# Substitutions in an antibody Fv modelled against ferrous iron transport protein A

The starting design is an antibody Fv that sits against helices and a strand of its target, ferrous iron transport protein A from Gammaproteobacteria, mainly through CDR-H2. All structures and outcomes here come from computational prediction, not from an assay.

Target sequence: MNPTLWSLKAGDRCEILGYDDALAEKYRIRLMEFGFHVGECVTCLQSPAFGAPKVYQVSNTIYSLDDEVATHVLVRTGSLRE

Starting design: VH: QVQLQESGPGLVKPSETLSLTCTVSGFIVKDQDWHWVRQAPGKGLEWLGVIFPMRILNYNTPFTSRLTISVDTSKNQFSLKLSSVTAADTAVYYCAREDDGAIDHWGQGTLVTVSS VL: EIVLTQSPDFQSVTPKEKVTITCRASQSVSSRLHWYQQKPDQSPKLLIKHASESVSGIPSRFSGSGSGTDFTLTINSLEAEDAATYYCQQSYNLPYTFGQGTKLEIK

Computed backbone of the complex, before any changes:
């Protein structure tokens, strides 16, 4: 089972692998428009406590995503390429 | 046909939280890109932040620690909270809707004064 | 953050003349630039979207041009009702930014 964007801690980086089947296509398309497409590098900037939304940087833009979104974005960690 | 209407207290004390609500008609609030923009008296427009569908957020850098934008789908509303206000936060606050980058609908604006 | 710089800050103009207002971006915004009109004590109103696209209900005397870093709003034959402050705004990157505004007055 692949890690997700939600599994990142502050300072972690990852590469987007795709999306699970639970995320509706229209929301997947919007995330890709924001820059969350396959092969893209994403950095977790903040991981607040108690399930609060995490802060991510992608393509020089910062977004806050909660677990209802970020658990559906599949990633590869430990391969830190730029 | 489409209307955005800001509401909330017009006077807020320093150090307290400014709280505004935008009531939306003509769109379903959860499906659109909603913005807050403000304008200090005699000054230009200042973009504060946006909430996208699925509660995806972006806040302008100076406001990241003080600003909260949220949606209430049951009331077809979205809201602004700005904590720890000072006189510099005195402004007309606009709620607004974006379509593909362009802000094509604006509320009428509401003046919020921060004063003792 | 992308800075938008408008020129001029202020212009006093004669009715029926052509008016141009410029907006310069600190980096390319492609065609993701929009123009707004704000009359005193009113909300901004969208005039031109995506650099040059017309907006329903806006008089045809308003037009826009440019791409990348240099953009122009043109009013072909100014009317008295066009006295207002004009803003450009980019949507290429978040945070969105506005130009500082250009105030037009009628002579």
């Amino acid at each position: 089972m692949n890690p997700t964007l939600w599994s990142l801690k502050a300072g972690d980086r990852c590469e987007i692998l795709g999306y699970d089947d639970a995320l509706a296509e229209k929301y997947r398309i919007r995330l890709m428009e924001f820059g969350f497409h396959v092969g893209e590098c994403v950095t977790c900037l903040q991981s607040p406590a108690f399930g609060a939304p995490k802060v991510y940087q992608v393509s020089n833009t910062i977004y806050s995503l909660d677990d209802e979104v970020a658990t559906h974005v599949l990633v590869r960690t430990g391969s830190l390429r730029e | 046909q489409v209307q955005l209407q800001e509401s909330g207290p017009g006077l807020v004390k320093p150090s307290e939280t400014l709280s505004l609500t935008c009531t939306v008609s003509g769109f379903i609030v959860k499906d659109q890109d909603w913005h807050w923009v403000r304008q200090a008296p005699g000054k230009g427009l200042e973009w504060l932040g946006v909430i996208f569908p699925m509660r995806i957020l972006n806040y302008n850098t100076p406001f990241t620690s003080r600003l909260t934008i949220s949606v209430d789908t049951s009331k077809n509303q979205f809201s602004l909270k700005l904590s720890s206000v000072t006189a510099a936060d005195t402004a007309v606050y606009y709620c607004a809707r974006e379509d593909d980058g362009a802000i094509d609908h604006w509320g009428q604006g509401t003046l919020v004064t921060v004063s003792s | 953050e992308i800075v938008l710089t408008q020129s001029p800050d202020f212009q006093s103009v004669t009715p029926k003349e052509k008016v141009t207002i410029t907006c310069r971006a600190s980096q390319s915004v492609s065609s993701r630039l929009h123009w707004y009109q704000q009359k005193p004590d009113q909300s901004p109103k969208l005039l031109i979207k995506h650099a040059s696209e017309s907006v329903s209900g806006i008089p045809s005397r308003f037009s826009g041009s440019g791409s990348g870093t240099d953009f122009t709003l043109t009013i072909n034959s100014l009317e008295a009702e066009d006295a207002a402050t004009y803003y450009c705004q980019q949507s290429y990157n978040l945070p969105y930014t506005f130009g500082q505004g250009t105030k037009l007055e009628i002579k």

Numbering is sequential along each chain. Heavy L57 and N58 hydrogen-bond to the strand backbone at target S64 and I62, while light L94 rests on target T61 and Y63. Heavy F52 and I56 meet target F34, and heavy M54 lies against target L23, Y27 and V69. Salt bridges join heavy D33 to target R30, and heavy R55 to target D66 and E68.

Each mutant is built on and compared with the parent sequence, the best design so far. Its substitutions are carried forward only if it improves on that parent.

## 1. Heavy R55Y

Heavy R55, in CDR-H2, pairs with the acidic target residues D66 and E68. Due to heavy R55Y, the predicted interaction is severely undermined. The mutant cannot be placed reliably on the target. Tyrosine removes the positive charge and, in this version of the loop, apparently supplies nothing in exchange.

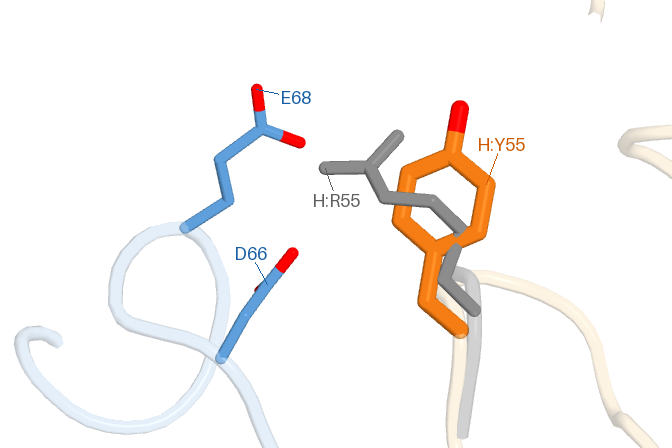
Heavy R55Y beside target D66 and E68, with the old side chain in gray, the new one in orange and target residues in blue. Only one of the repeated predictions is pictured each time, with dashes for its possible hydrogen bonds; the discussion ignores those that don't recur across predictions.

## 2. Heavy R55Y + D100E

Heavy R55 forms salt bridges with target D66 and E68, whereas heavy D100, in CDR-H3, has no consistent partner. The pair of substitutions is flagged for a large predicted loss of affinity. No dependable binding mode emerges, so lengthening the CDR-H3 acid evidently does not offset the loss of the arginine.

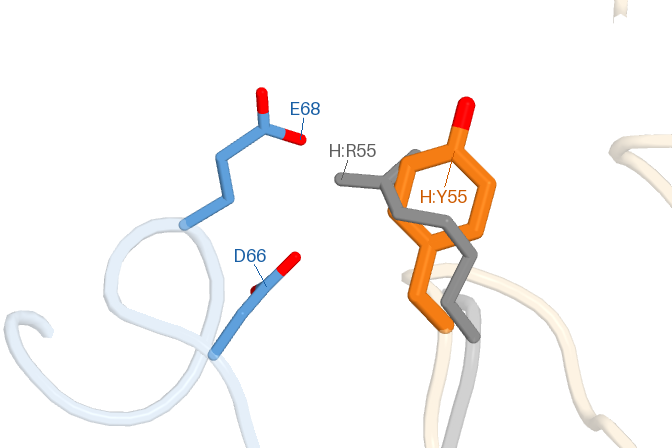
Heavy R55Y with target D66 and E68.

## 3. Heavy L57F

Heavy L57, in CDR-H2, lies against target S64 and shares a backbone hydrogen bond with it. For the binder carrying heavy L57F, modelled association is strongly disfavored relative to the parent sequence. Its position on the target is uncertain. The loop, as it sits in this parent, may be unable to accommodate a ring while keeping the backbones paired.

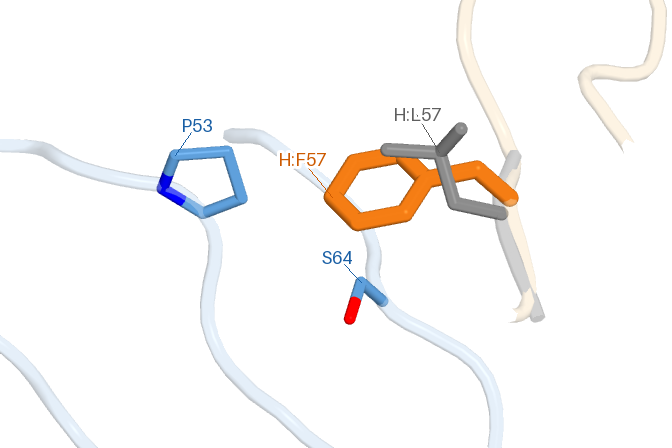
Heavy L57F with target P53 and S64.

## 4. Heavy N58K

Heavy N58, in CDR-H2, hydrogen-bonds to the backbone of target I62. What heavy N58K does is sharply reduce predicted binding. The complex is poorly defined, but a long, charged lysine is probably a poor stand-in for a short amide at the edge of a strand.

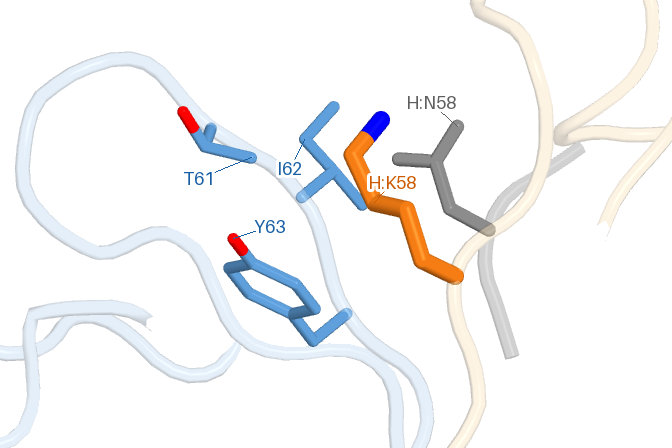
Heavy N58K with target T61, I62 and Y63.

## 5. Heavy R55Y + L57F

Heavy R55 engages target D66 and E68, and heavy L57 pairs with target S64. Carrying both substitutions, the modelled complex appears far less stable than that of the parent sequence. It has no reliable geometry. Each substitution is unfavorable alone in this background, and neither compensates for the other.

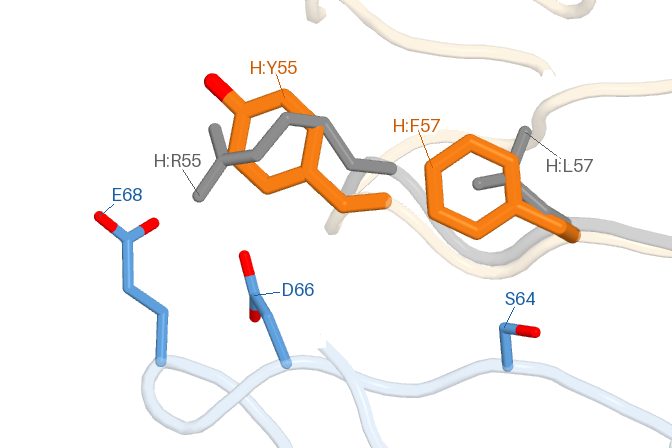
Heavy R55Y + L57F with target S64, D66 and E68.

## 6. Light L94V

Light L94, in CDR-L3, rests on target T61 and Y63. Due to light L94V, the computed interaction is greatly weakened. The new contacts cannot be assigned. Valine is still hydrophobic, but it is shorter and branches closer to the backbone, so it may not reach the same surface.

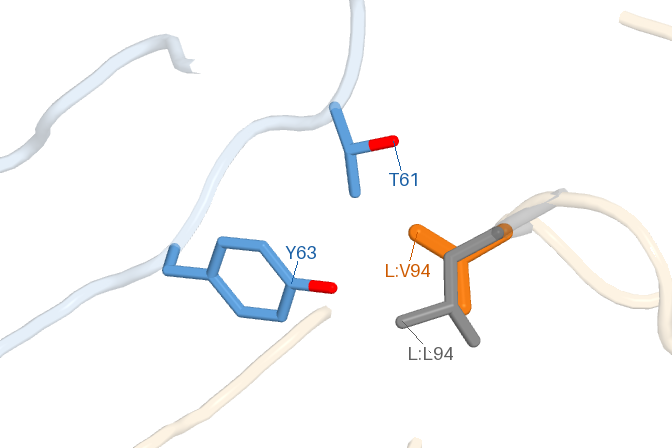
Light L94V, laid onto the pose of the parent sequence, with target T61 and Y63.

## 7. Heavy K30R + R55Y

Heavy K30, in CDR-H1, makes no lasting target contact, while heavy R55 pairs with target D66 and E68. The prediction flags this combination for a large affinity loss. The binding mode is unresolved, and exchanging one basic residue for another in CDR-H1 does not seem to make up for the missing salt bridges.

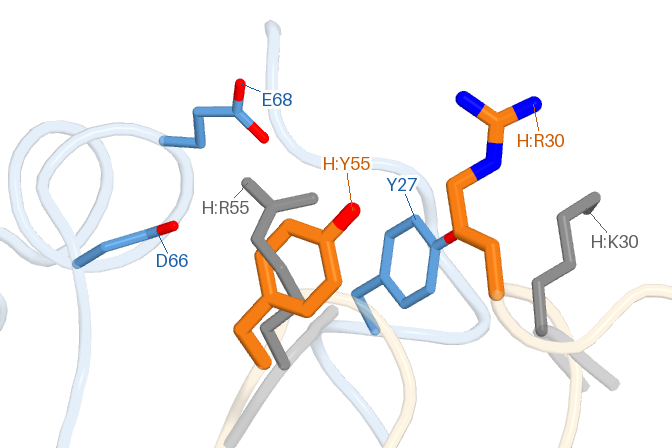
Heavy K30R + R55Y with target Y27, D66 and E68.

## 8. Heavy M54K

Heavy M54, in CDR-H2, touches a largely nonpolar patch formed by target L23, Y27 and V69. With heavy M54K, predicted association is heavily disfavored relative to the parent sequence. No trustworthy placement results. Lysine resembles methionine in length and flexibility, but its charge is probably costly to bury here.

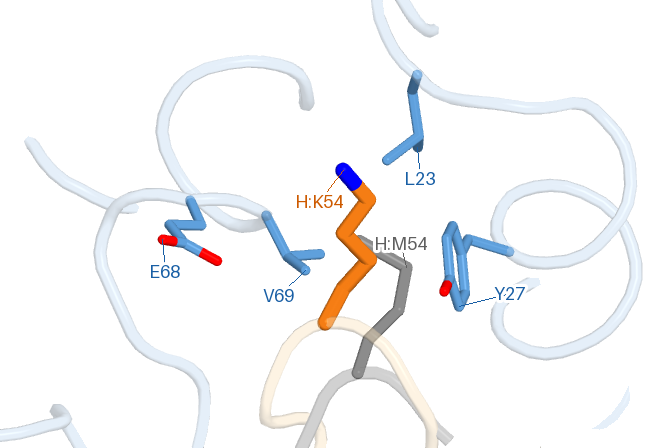
Heavy M54K with target L23, Y27, E68 and V69.

## 9. Heavy P53A + L57Y

In CDR-H2, heavy P53 only grazes target Y27 and R30, and heavy L57 pairs with target S64. The effect of these substitutions is to reduce predicted binding substantially. The mutant has no well-defined orientation. Alanine may loosen the loop without adding packing, or tyrosine may crowd the strand; the two effects cannot be separated.

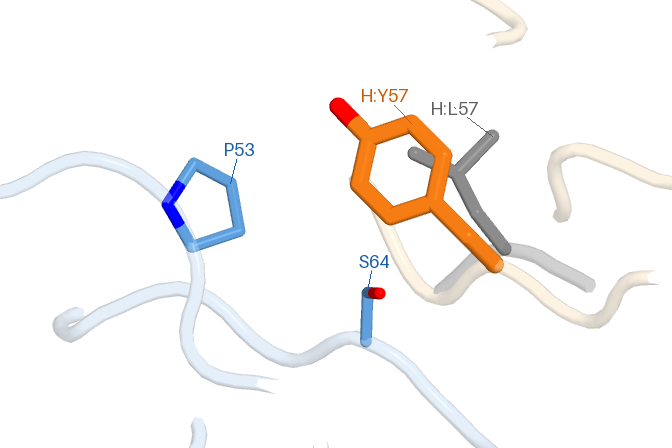
Heavy L57Y with target P53 and S64.

## 10. Light L94N

Light L94 provides nonpolar contact with target T61 and Y63. Carrying light L94N, the modelled complex appears less stable than that of the parent sequence, although the drop is smaller than with valine. Its contacts are uncertain. Asparagine branches at the same point as leucine but is polar, which suggests that both shape and hydrophobicity matter.

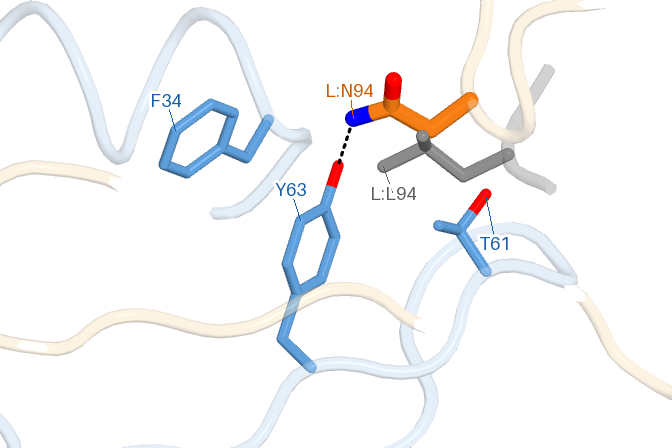
Light L94N with target F34, T61 and Y63.

## 11. Heavy P53L + R55Y

Heavy P53 makes only glancing contact with target Y27 and R30, and heavy R55 forms salt bridges with target D66 and E68. Due to heavy P53L + R55Y, the predicted interaction is reinforced, and this mutant becomes the parent sequence.

Heavy L53 lies against target K26, Y27 and R30, and its backbone hydrogen-bonds to target Y27. Heavy Y55 contacts target Y27, D66, E68 and V69 and forms a backbone-to-backbone hydrogen bond with target D66. Elsewhere, heavy D31 gains a salt bridge to target K26, while heavy M54 loses contact with target Y27 and V69.

Since heavy R55Y alone is strongly disfavored, the leucine changes how the tyrosine is tolerated. Replacing proline plausibly lets the loop resettle so that broader packing outweighs the lost charge pairing. Heavy P53L is not tested alone, so the gain belongs to the pair.

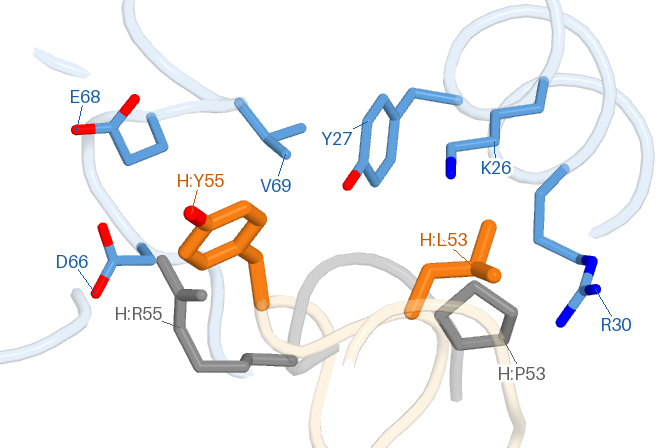
Heavy P53L + R55Y with target K26, Y27, R30, D66, E68 and V69.

## 12. Heavy N58K

In the new parent sequence, heavy N58 still bonds to the backbone of target I62. Heavy N58K is flagged for a large predicted affinity loss. Once more the mutant cannot be placed with confidence, suggesting that the need for the amide persists in the altered loop.

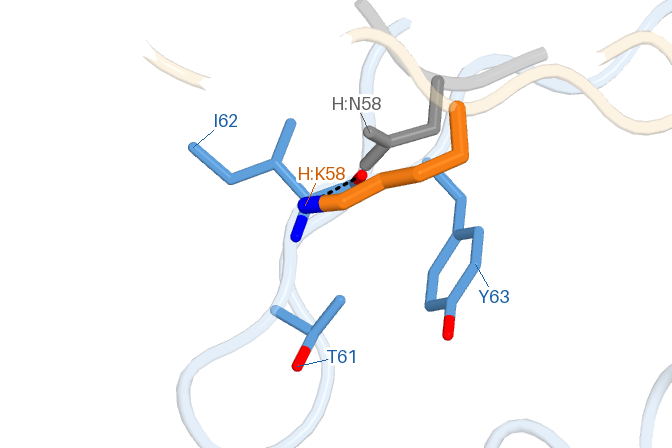
Heavy N58K with target T61, I62 and Y63.

## 13. Heavy Q32D

Heavy Q32, in CDR-H1, has no persistent contact with the target. For the binder carrying heavy Q32D, modelled association is favored over the parent sequence, and the substitution is carried forward.

Heavy D32 likewise has no steady partner, and the hydrogen bond from the heavy L53 backbone to target Y27 disappears, so the contacts do not explain the gain. Longer-range attraction to target K26 and R30 is one possibility.

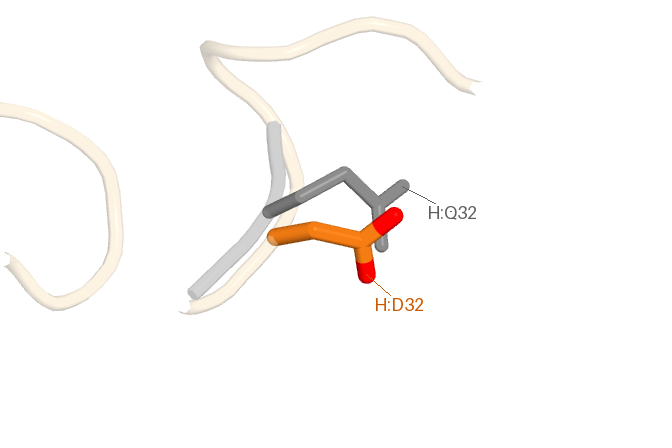
Heavy Q32D, with no target residue close enough to be drawn.

## 14. Light L94T

Light L94 continues to cover target T61 and Y63. What light L94T does is markedly reduce predicted binding. Light T94 trades that packing for a hydrogen bond to target Y63, and heavy N58 gains contact with the same tyrosine. Together with the valine and asparagine mutants, this suggests that leucine's nonpolar reach is worth more here than a polar bond.

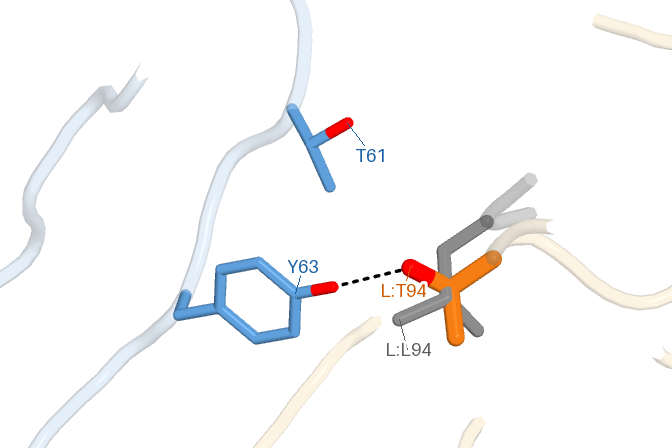
Light L94T with target T61 and Y63.

## 15. Heavy N58M

Heavy N58 holds the strand through its hydrogen bond to the backbone of target I62. Carrying heavy N58M, the modelled complex appears much less stable than that of the parent sequence.

Heavy M58 leans on target Y63 but lacks the hydrogen bond. Light L94 loses target T61 and picks up target F34, and heavy L53 regains its backbone bond to target Y27. As with lysine, the likely cost is the missing amide, which the added contacts do not repay.

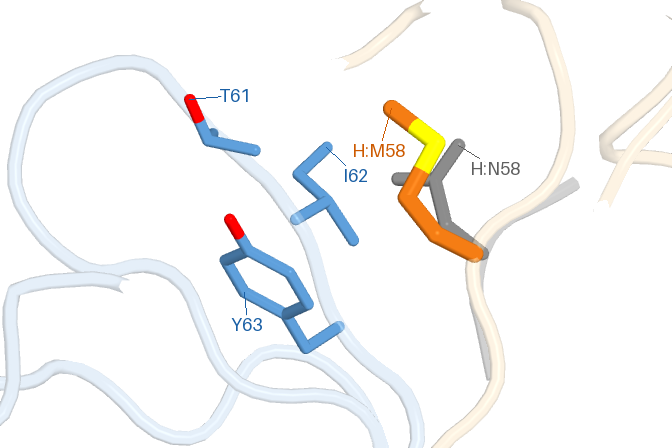
Heavy N58M with target T61, I62 and Y63.

## 16. Heavy L53F

Heavy L53 sits against the helical target residues Y27 and R30. Due to heavy L53F, the predicted interaction is badly undermined. No reliable arrangement is found. The larger, rigid ring may not fit against the helix where leucine does.

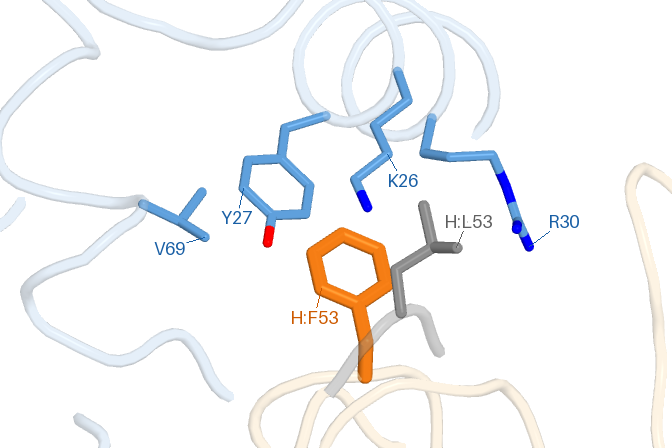
Heavy L53F with target K26, Y27, R30 and V69.

## 17. Heavy Y55R + light L94V

Heavy Y55 touches target Y27, D66, E68 and V69 and bonds to the backbone of target D66; light L94 rests on target T61 and Y63. This combination is flagged for a large loss of computed affinity. The geometry is too uncertain to show whether the original salt bridges return. Light L94V is already damaging alone in the starting design, so the arginine's share of the loss is unknown.

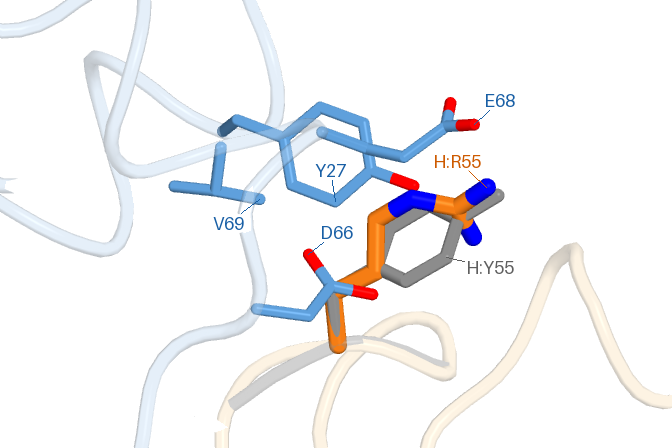
Heavy Y55R with target Y27, D66, E68 and V69.

## 18. Heavy L57F

Heavy L57 now contacts target P53 as well as target S64, with which it keeps its backbone hydrogen bond. For the binder carrying heavy L57F, predicted association is favored over the parent sequence, and the substitution is kept.

Heavy F57 retains the same partners and the same bond, so the ring may simply cover that surface more fully. The identical substitution is strongly disfavored in mutant 3. The intervening heavy Q32D + P53L + R55Y substitutions presumably seat the loop in a way that leaves room for it.

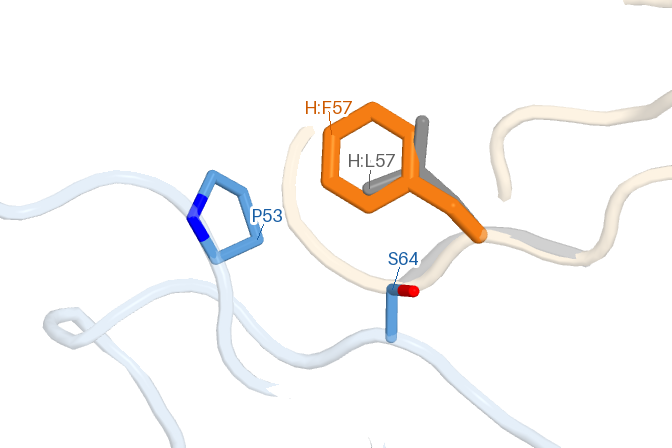
Heavy L57F with target P53 and S64.

## The final design and what the target favors

The best design is mutant 18, which carries heavy Q32D + P53L + R55Y + L57F. It is predicted to bind far better than the starting design, and its interface is modelled with confidence.

Final design: VH: QVQLQESGPGLVKPSETLSLTCTVSGFIVKDDDWHWVRQAPGKGLEWLGVIFLMYIFNYNTPFTSRLTISVDTSKNQFSLKLSSVTAADTAVYYCAREDDGAIDHWGQGTLVTVSS VL: EIVLTQSPDFQSVTPKEKVTITCRASQSVSSRLHWYQQKPDQSPKLLIKHASESVSGIPSRFSGSGSGTDFTLTINSLEAEDAATYYCQQSYNLPYTFGQGTKLEIK

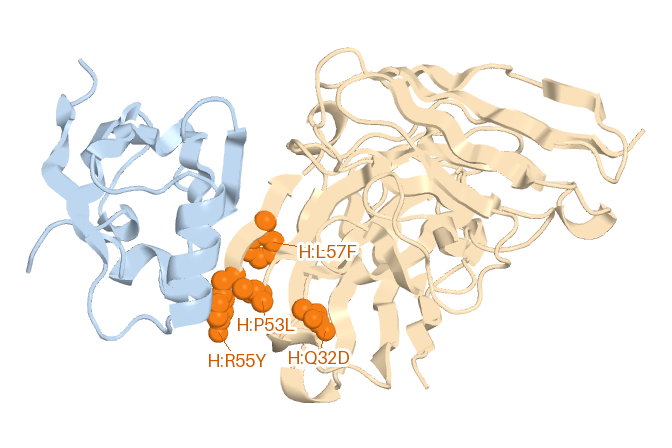
The whole final complex, with the target in pale blue, the binder in pale orange and the side chains of heavy Q32D + P53L + R55Y + L57F as orange spheres.

The predictions favor an interface carried by CDR-H2. Along the strand, they favor backbone pairing between heavy position 57 and target S64, a short amide at heavy 58 for the backbone of target I62, and leucine at light 94 over target T61 and Y63. Against the helices, they favor leucine at heavy 53 together with tyrosine at heavy 55, both touching target Y27. Phenylalanine at heavy 57 is favored only in the background containing that pair and heavy D32, an acid that helps without steady contact.

The final model also places hydrophobic heavy F52 and I56 on target F34, and acidic heavy D31 and D33 opposite target K26 and R30, although no mutant tests these positions.

The predictions disfavor lysine or methionine at heavy 58, shorter or polar side chains at light 94, and phenylalanine at heavy 53. In the starting loop, they also disfavor lysine at heavy 54 and the aromatic residues tried at heavy 55 and 57. Side-chain preferences in this loop depend on their neighbors, so a substitution disfavored in one background can merit another test once the loop has changed.